Interviewer: A phenylalanine sits on a helix of the target, the ubiquitin-conjugating enzyme E2 G2, with a nanobody's CDR3 gathered around it. Here are the sequences, numbered straight along each chain without an antibody scheme.

Target: MVGMALRRLMSEFKQLSKNPPEGILAGPVDEENFFEWDCLITGPEGTSFAGGLFPAKLFFNADYPLAPPKMKFTCNMFHPNIYPDGSVCISILHSGGDPTGYETSAEQWSPVQSVEKILISVLNLLAEPNVESPANVCAAKMMRENPSQFKEIAKDVVRKSLVRPELP

Starting nanobody: EVQLLESGGGLVQPGGSLRLSCAASGRTSDINILAWFRQAPGKERELVSEIFRRGSTEYADSVKGRFTISRDNSKNTLYLQMNSLKPEDTAVYYCNAFIIKRYTYIEYWGQGTLVTVSS

What surrounds it?

Designer: That is the target's Phe13. Met10, Lys14 and Ser17 share its helix, with strands and an acidic loop nearby. Every structure and outcome here is computed, reflecting how a model judges each variant's interface, and nothing is measured.

Interviewer: Each variant modifies the best nanobody so far, the incumbent. What does Phe52Val do in CDR2?

Designer: The modelled interaction gets stronger, so Val52 stays. The phenylalanine lies against the target's Leu6, whereas valine meets Glu31 in the acidic loop. That exchange doesn't obviously explain the gain.

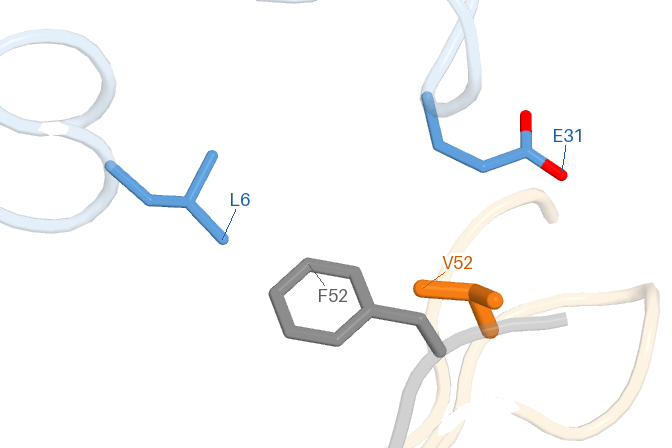
Phe52Val near the target's Leu6 and Glu31, with the old side chain gray, the new one orange and target residues blue. Throughout, dashed lines are the polar contacts of just the one model drawn; the description keeps to bonds found in a majority of the models.

Interviewer: And Tyr103Ser with Glu107Asp, both in CDR3?

Designer: That variant is far less likely to bind, by the model, and cannot be placed reliably. In the incumbent, Tyr103 covers the target's strand residues Leu25, Ala26, Asp38, Cys39 and Leu40, while Glu107 forms a salt bridge with Lys14. Serine lacks the ring and aspartate has less reach, so either could be responsible.

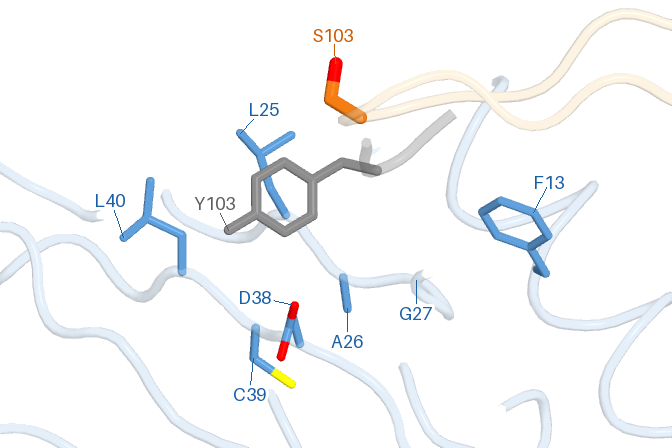
Tyr103Ser laid onto the earlier design's pose, near the target's Leu25, Ala26, Asp38 and Leu40.

Interviewer: What about Arg53Thr in CDR2 with Arg102Tyr in CDR3?

Designer: The pair is predicted to be harmful. Arg53 rests against the target's Glu31, which threonine only grazes. Arg102 has no consistent partner here, and tyrosine merely brushes Phe13. Other contacts shift too, with the binder's Tyr103 losing Cys39 and Leu40, so the cause is unresolved.

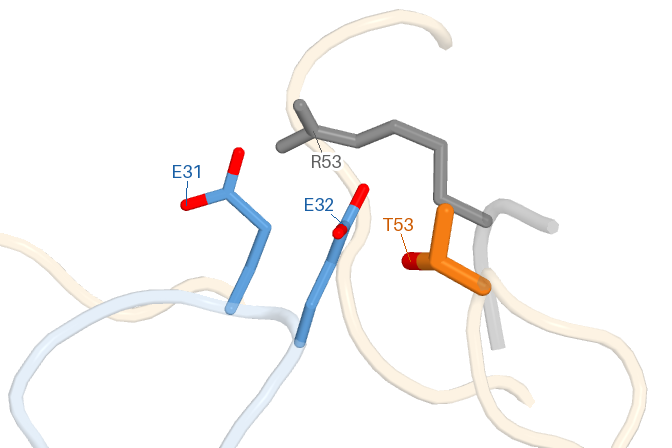
Arg53Thr beside the target's Glu31 and Glu32.

Interviewer: How does Phe98Tyr fare in CDR3?

Designer: The modelled interaction gets much weaker, with no dependable placement. Phe98 sits against the target's helix at Met10, Phe13 and Lys14. Tyrosine adds only a hydroxyl, so I infer that this spot lacks room or a partner for a polar tip.

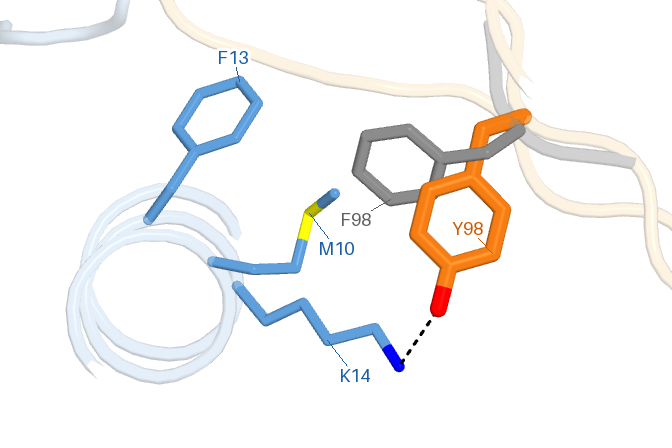
Phe98Tyr with the target's Met10, Phe13 and Lys14.

Interviewer: Suppose it is Phe98Ile, together with Thr104Trp in the same loop?

Designer: By the model, that is less likely to bind. Isoleucine only skims the target's Met10 and Lys14 and loses Phe13. Tryptophan, like threonine, hardly reaches Phe13 and Ser17. The binder's Ile100 and Tyr103 also shed contacts. Poorer filling at 98 is plausible, though tryptophan may contribute.

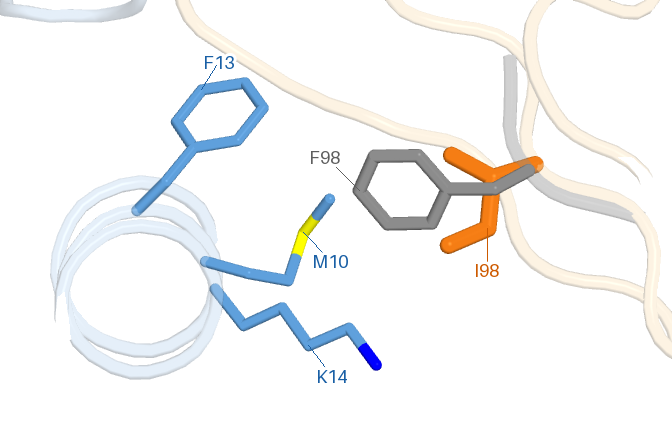
Phe98Ile with the target's Met10, Phe13 and Lys14.

Interviewer: What happens with Tyr103Leu alone?

Designer: It is predicted to be very harmful, leaving the model unsure where the nanobody sits. Leucine is hydrophobic, but probably cannot cover the target's strands as a broad, flat ring does.

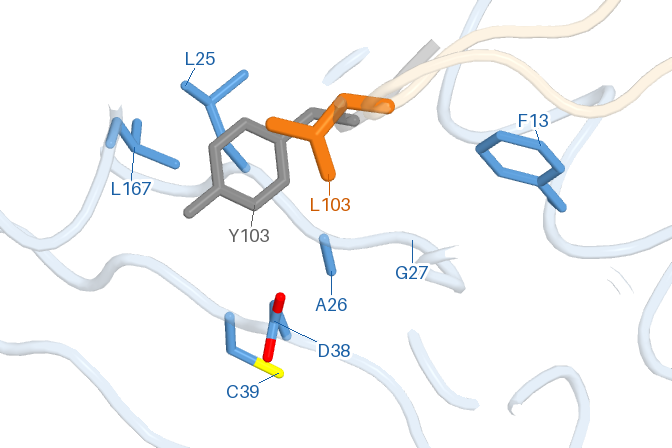
Tyr103Leu near the target's Leu25, Ala26, Asp38 and Cys39.

Interviewer: And Val52Arg with Tyr103Phe?

Designer: Together they strengthen the modelled interaction, and both are carried forward. Arg52 extends from the target's Glu31 to Glu32, bringing positive charge to an acidic loop. Phe103 keeps the strand contacts except Cys39, but loses a backbone hydrogen bond to Ser17. The binder's Thr104 now hydrogen-bonds to Ser17, and its Ser56 to Glu32. Neither substitution can take sole credit, though the tyrosine hydroxyl looks dispensable.

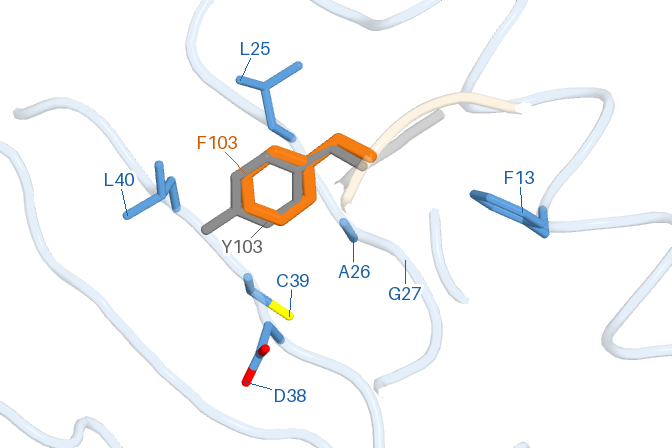
Tyr103Phe with the target's Leu25, Ala26, Asp38 and Leu40.

Interviewer: What of Tyr59Ser in CDR2 with Ile100Leu in CDR3?

Designer: The variant is more likely to bind, by the model, and becomes the incumbent. Neither side chain at 59 engages the target consistently. Leu100 keeps the target's Phe13 and Asp30 while trading Glu31 for Pro28. That more hydrophobic neighbour may suit it, but the substitutions arrive together.

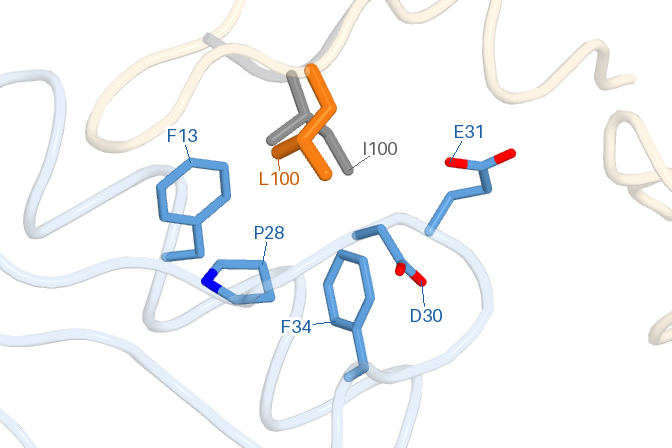
Ile100Leu among the target's Phe13, Pro28, Asp30 and Glu31.

Interviewer: What if Ser59Tyr restores the tyrosine, alongside Arg102Val?

Designer: That is predicted to be harmless but no improvement, so the incumbent stands. Position 59 still has no partner. Arg102 by now forms a salt bridge with the target's Asp38, which valine gives up. Possibly in compensation, the binder's Arg54 pairs with Asp30 and its Phe98 reaches Phe34.

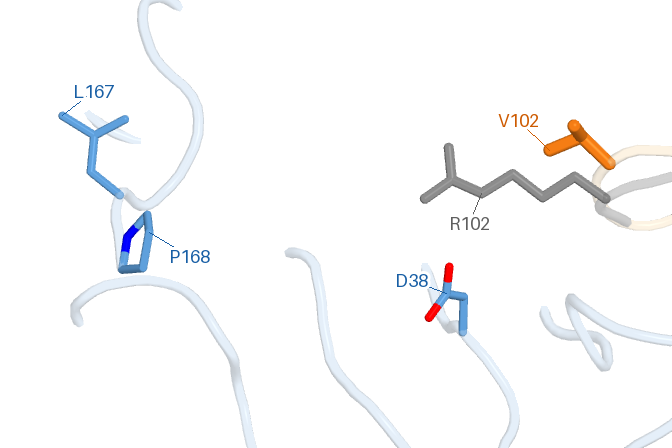
Arg102Val near the target's Asp38, Leu167 and Pro168.

Interviewer: How about Ser56Asp in CDR2 with Leu100Phe?

Designer: The modelled interaction weakens sharply. Ser56 hydrogen-bonds to the target's Glu32, whereas aspartate puts a negative charge beside another. Phe100 adds contacts with Glu31 and Phe34, but the binder's Arg52 loses Glu32, Ile33 loses Glu31 and Thr104 loses its bond to Ser17. I suspect repulsion, though the larger ring could also disturb the fit.

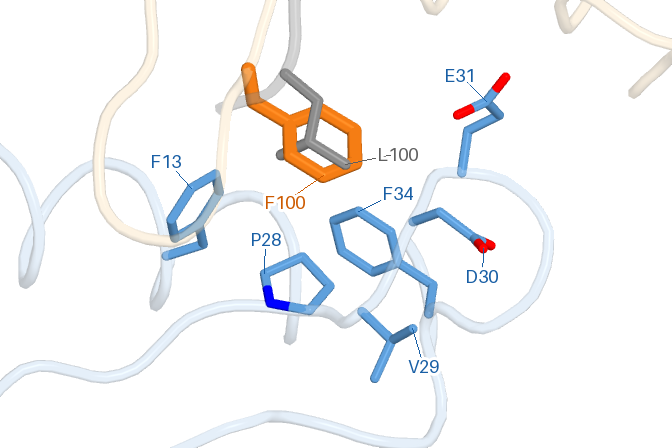
Leu100Phe among the target's Phe13, Pro28, Asp30, Glu31 and Phe34.

Interviewer: And Phe98Pro with Glu107Gln?

Designer: Binding becomes far less likely, by the model, which settles on no trustworthy arrangement. Proline removes the ring from the target's helix and constrains the binder's backbone, while glutamine removes the charge that pairs with Lys14. Their effects cannot be separated.

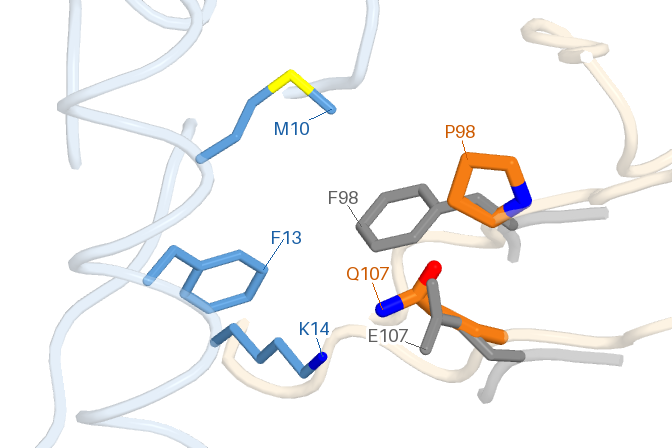
Phe98Pro and Glu107Gln near the target's Met10, Phe13 and Lys14.

Interviewer: What comes of Glu58Gln in CDR2 with Thr104Gly?

Designer: The modelled interaction is essentially unchanged, and neither is kept. Glu58 only skirts the target's Val2, Gly3 and Leu6, while glutamine settles against Leu6. Glycine forfeits Thr104's hydrogen bond to Ser17. Either both effects are minor or they cancel.

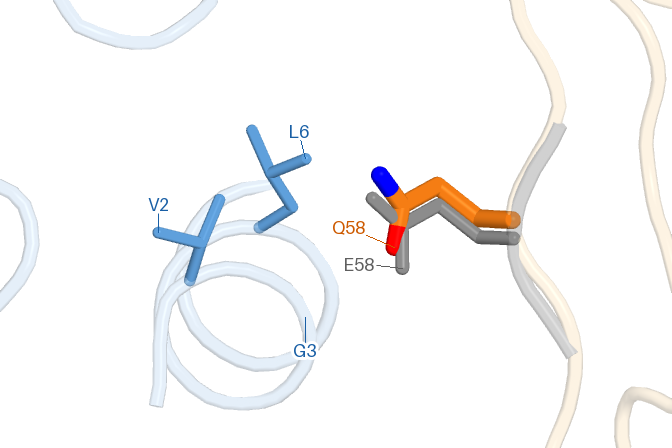
Glu58Gln near the target's Val2, Gly3 and Leu6.

Interviewer: What about Arg102Phe by itself?

Designer: It is predicted to be harmful. The salt bridge to the target's Asp38 goes, the ring finds no lasting partner, and the binder's Leu100 loses Pro28. Since the valine variant also lacks that bridge and holds level, aromatic bulk may be the trouble. The earlier tyrosine variant fits that reading.

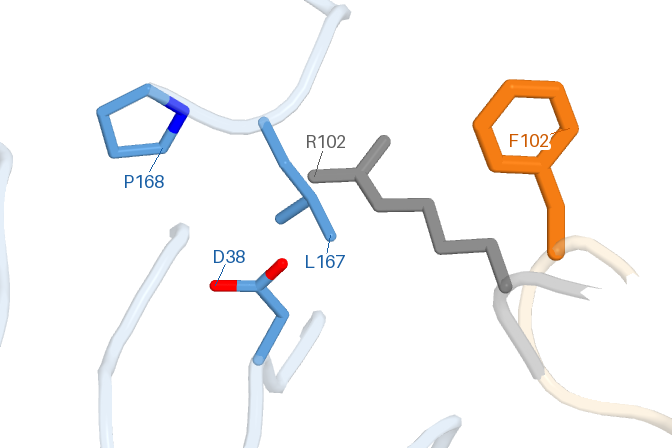
Arg102Phe near the target's Asp38, Leu167 and Pro168.

Interviewer: And Glu58Asp with Phe103Asn?

Designer: The modelled interaction gets far weaker, and the nanobody's position becomes uncertain. Glu58 has little contact to lose, whereas Phe103 covers the target's Leu25, Ala26, Asp38 and Leu40. Small, polar asparagine is the likelier cause, in keeping with the serine and leucine variants.

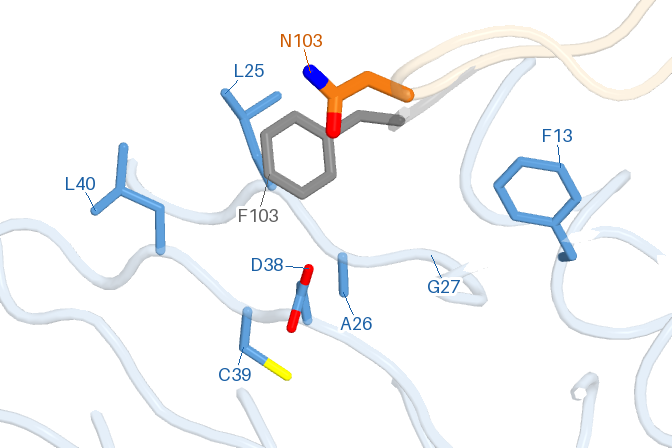
Phe103Asn near the target's Leu25, Ala26, Asp38 and Leu40.

Interviewer: What does Ile33Tyr do in CDR1?

Designer: The prediction is that it is very harmful. Tyrosine keeps isoleucine's contact with the target's Glu31, hydrogen-bonds to that residue's backbone and reaches Met10. Yet the binder's Arg52 loses its packing against Glu31, and Thr104 its bond to Ser17. The added bulk may displace useful contacts.

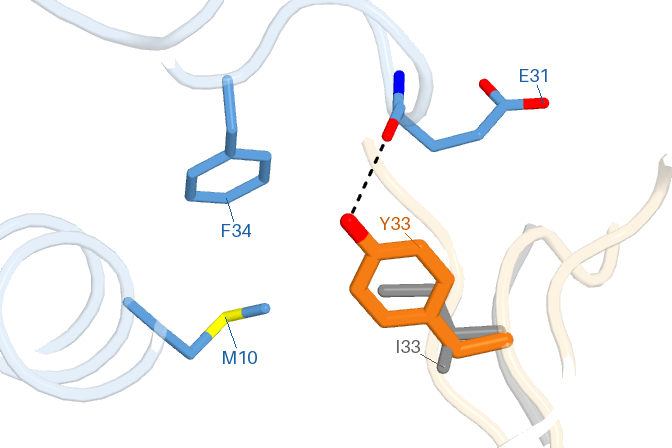
Ile33Tyr with the target's Met10, Glu31 and Phe34.

Interviewer: Which design comes out best overall?

Designer: The one with Arg52, Ser59, Leu100 and Phe103. By the model, it is far more likely to bind than the start, and its interface is confidently predicted.

Final nanobody: EVQLLESGGGLVQPGGSLRLSCAASGRTSDINILAWFRQAPGKERELVSEIRRRGSTESADSVKGRFTISRDNSKNTLYLQMNSLKPEDTAVYYCNAFILKRFTYIEYWGQGTLVTVSS

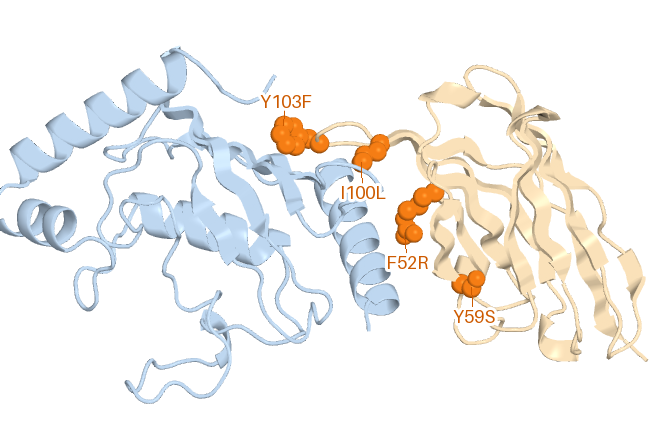
The final complex, with the target pale blue, the binder pale orange and side chains differing from the start as orange spheres.

Interviewer: So what does this target want from a binder?

Designer: The predictions favor aromatic rings at two CDR3 positions: phenylalanine at 98 against the target's helix, and phenylalanine or tyrosine at 103 across its strands. Around them, the best design sets Leu100 against the target's Phe13 and Pro28, Tyr105 along the helix, and Glu107 opposite Lys14, though that salt bridge is never tested alone.

At the target's Glu31 and Glu32, the favored designs offer positive or neutral polar groups from the binder's Asn32, Arg52, Arg54 and Ser56, with a compact Ile33 alongside. Binder positions 58, 59 and 104 appear more tolerant. The predictions argue against losing either ring, adding a hydroxyl at 98, placing bulky aromatics at 33 or 102, and probably bringing negative charge near the target's Glu32.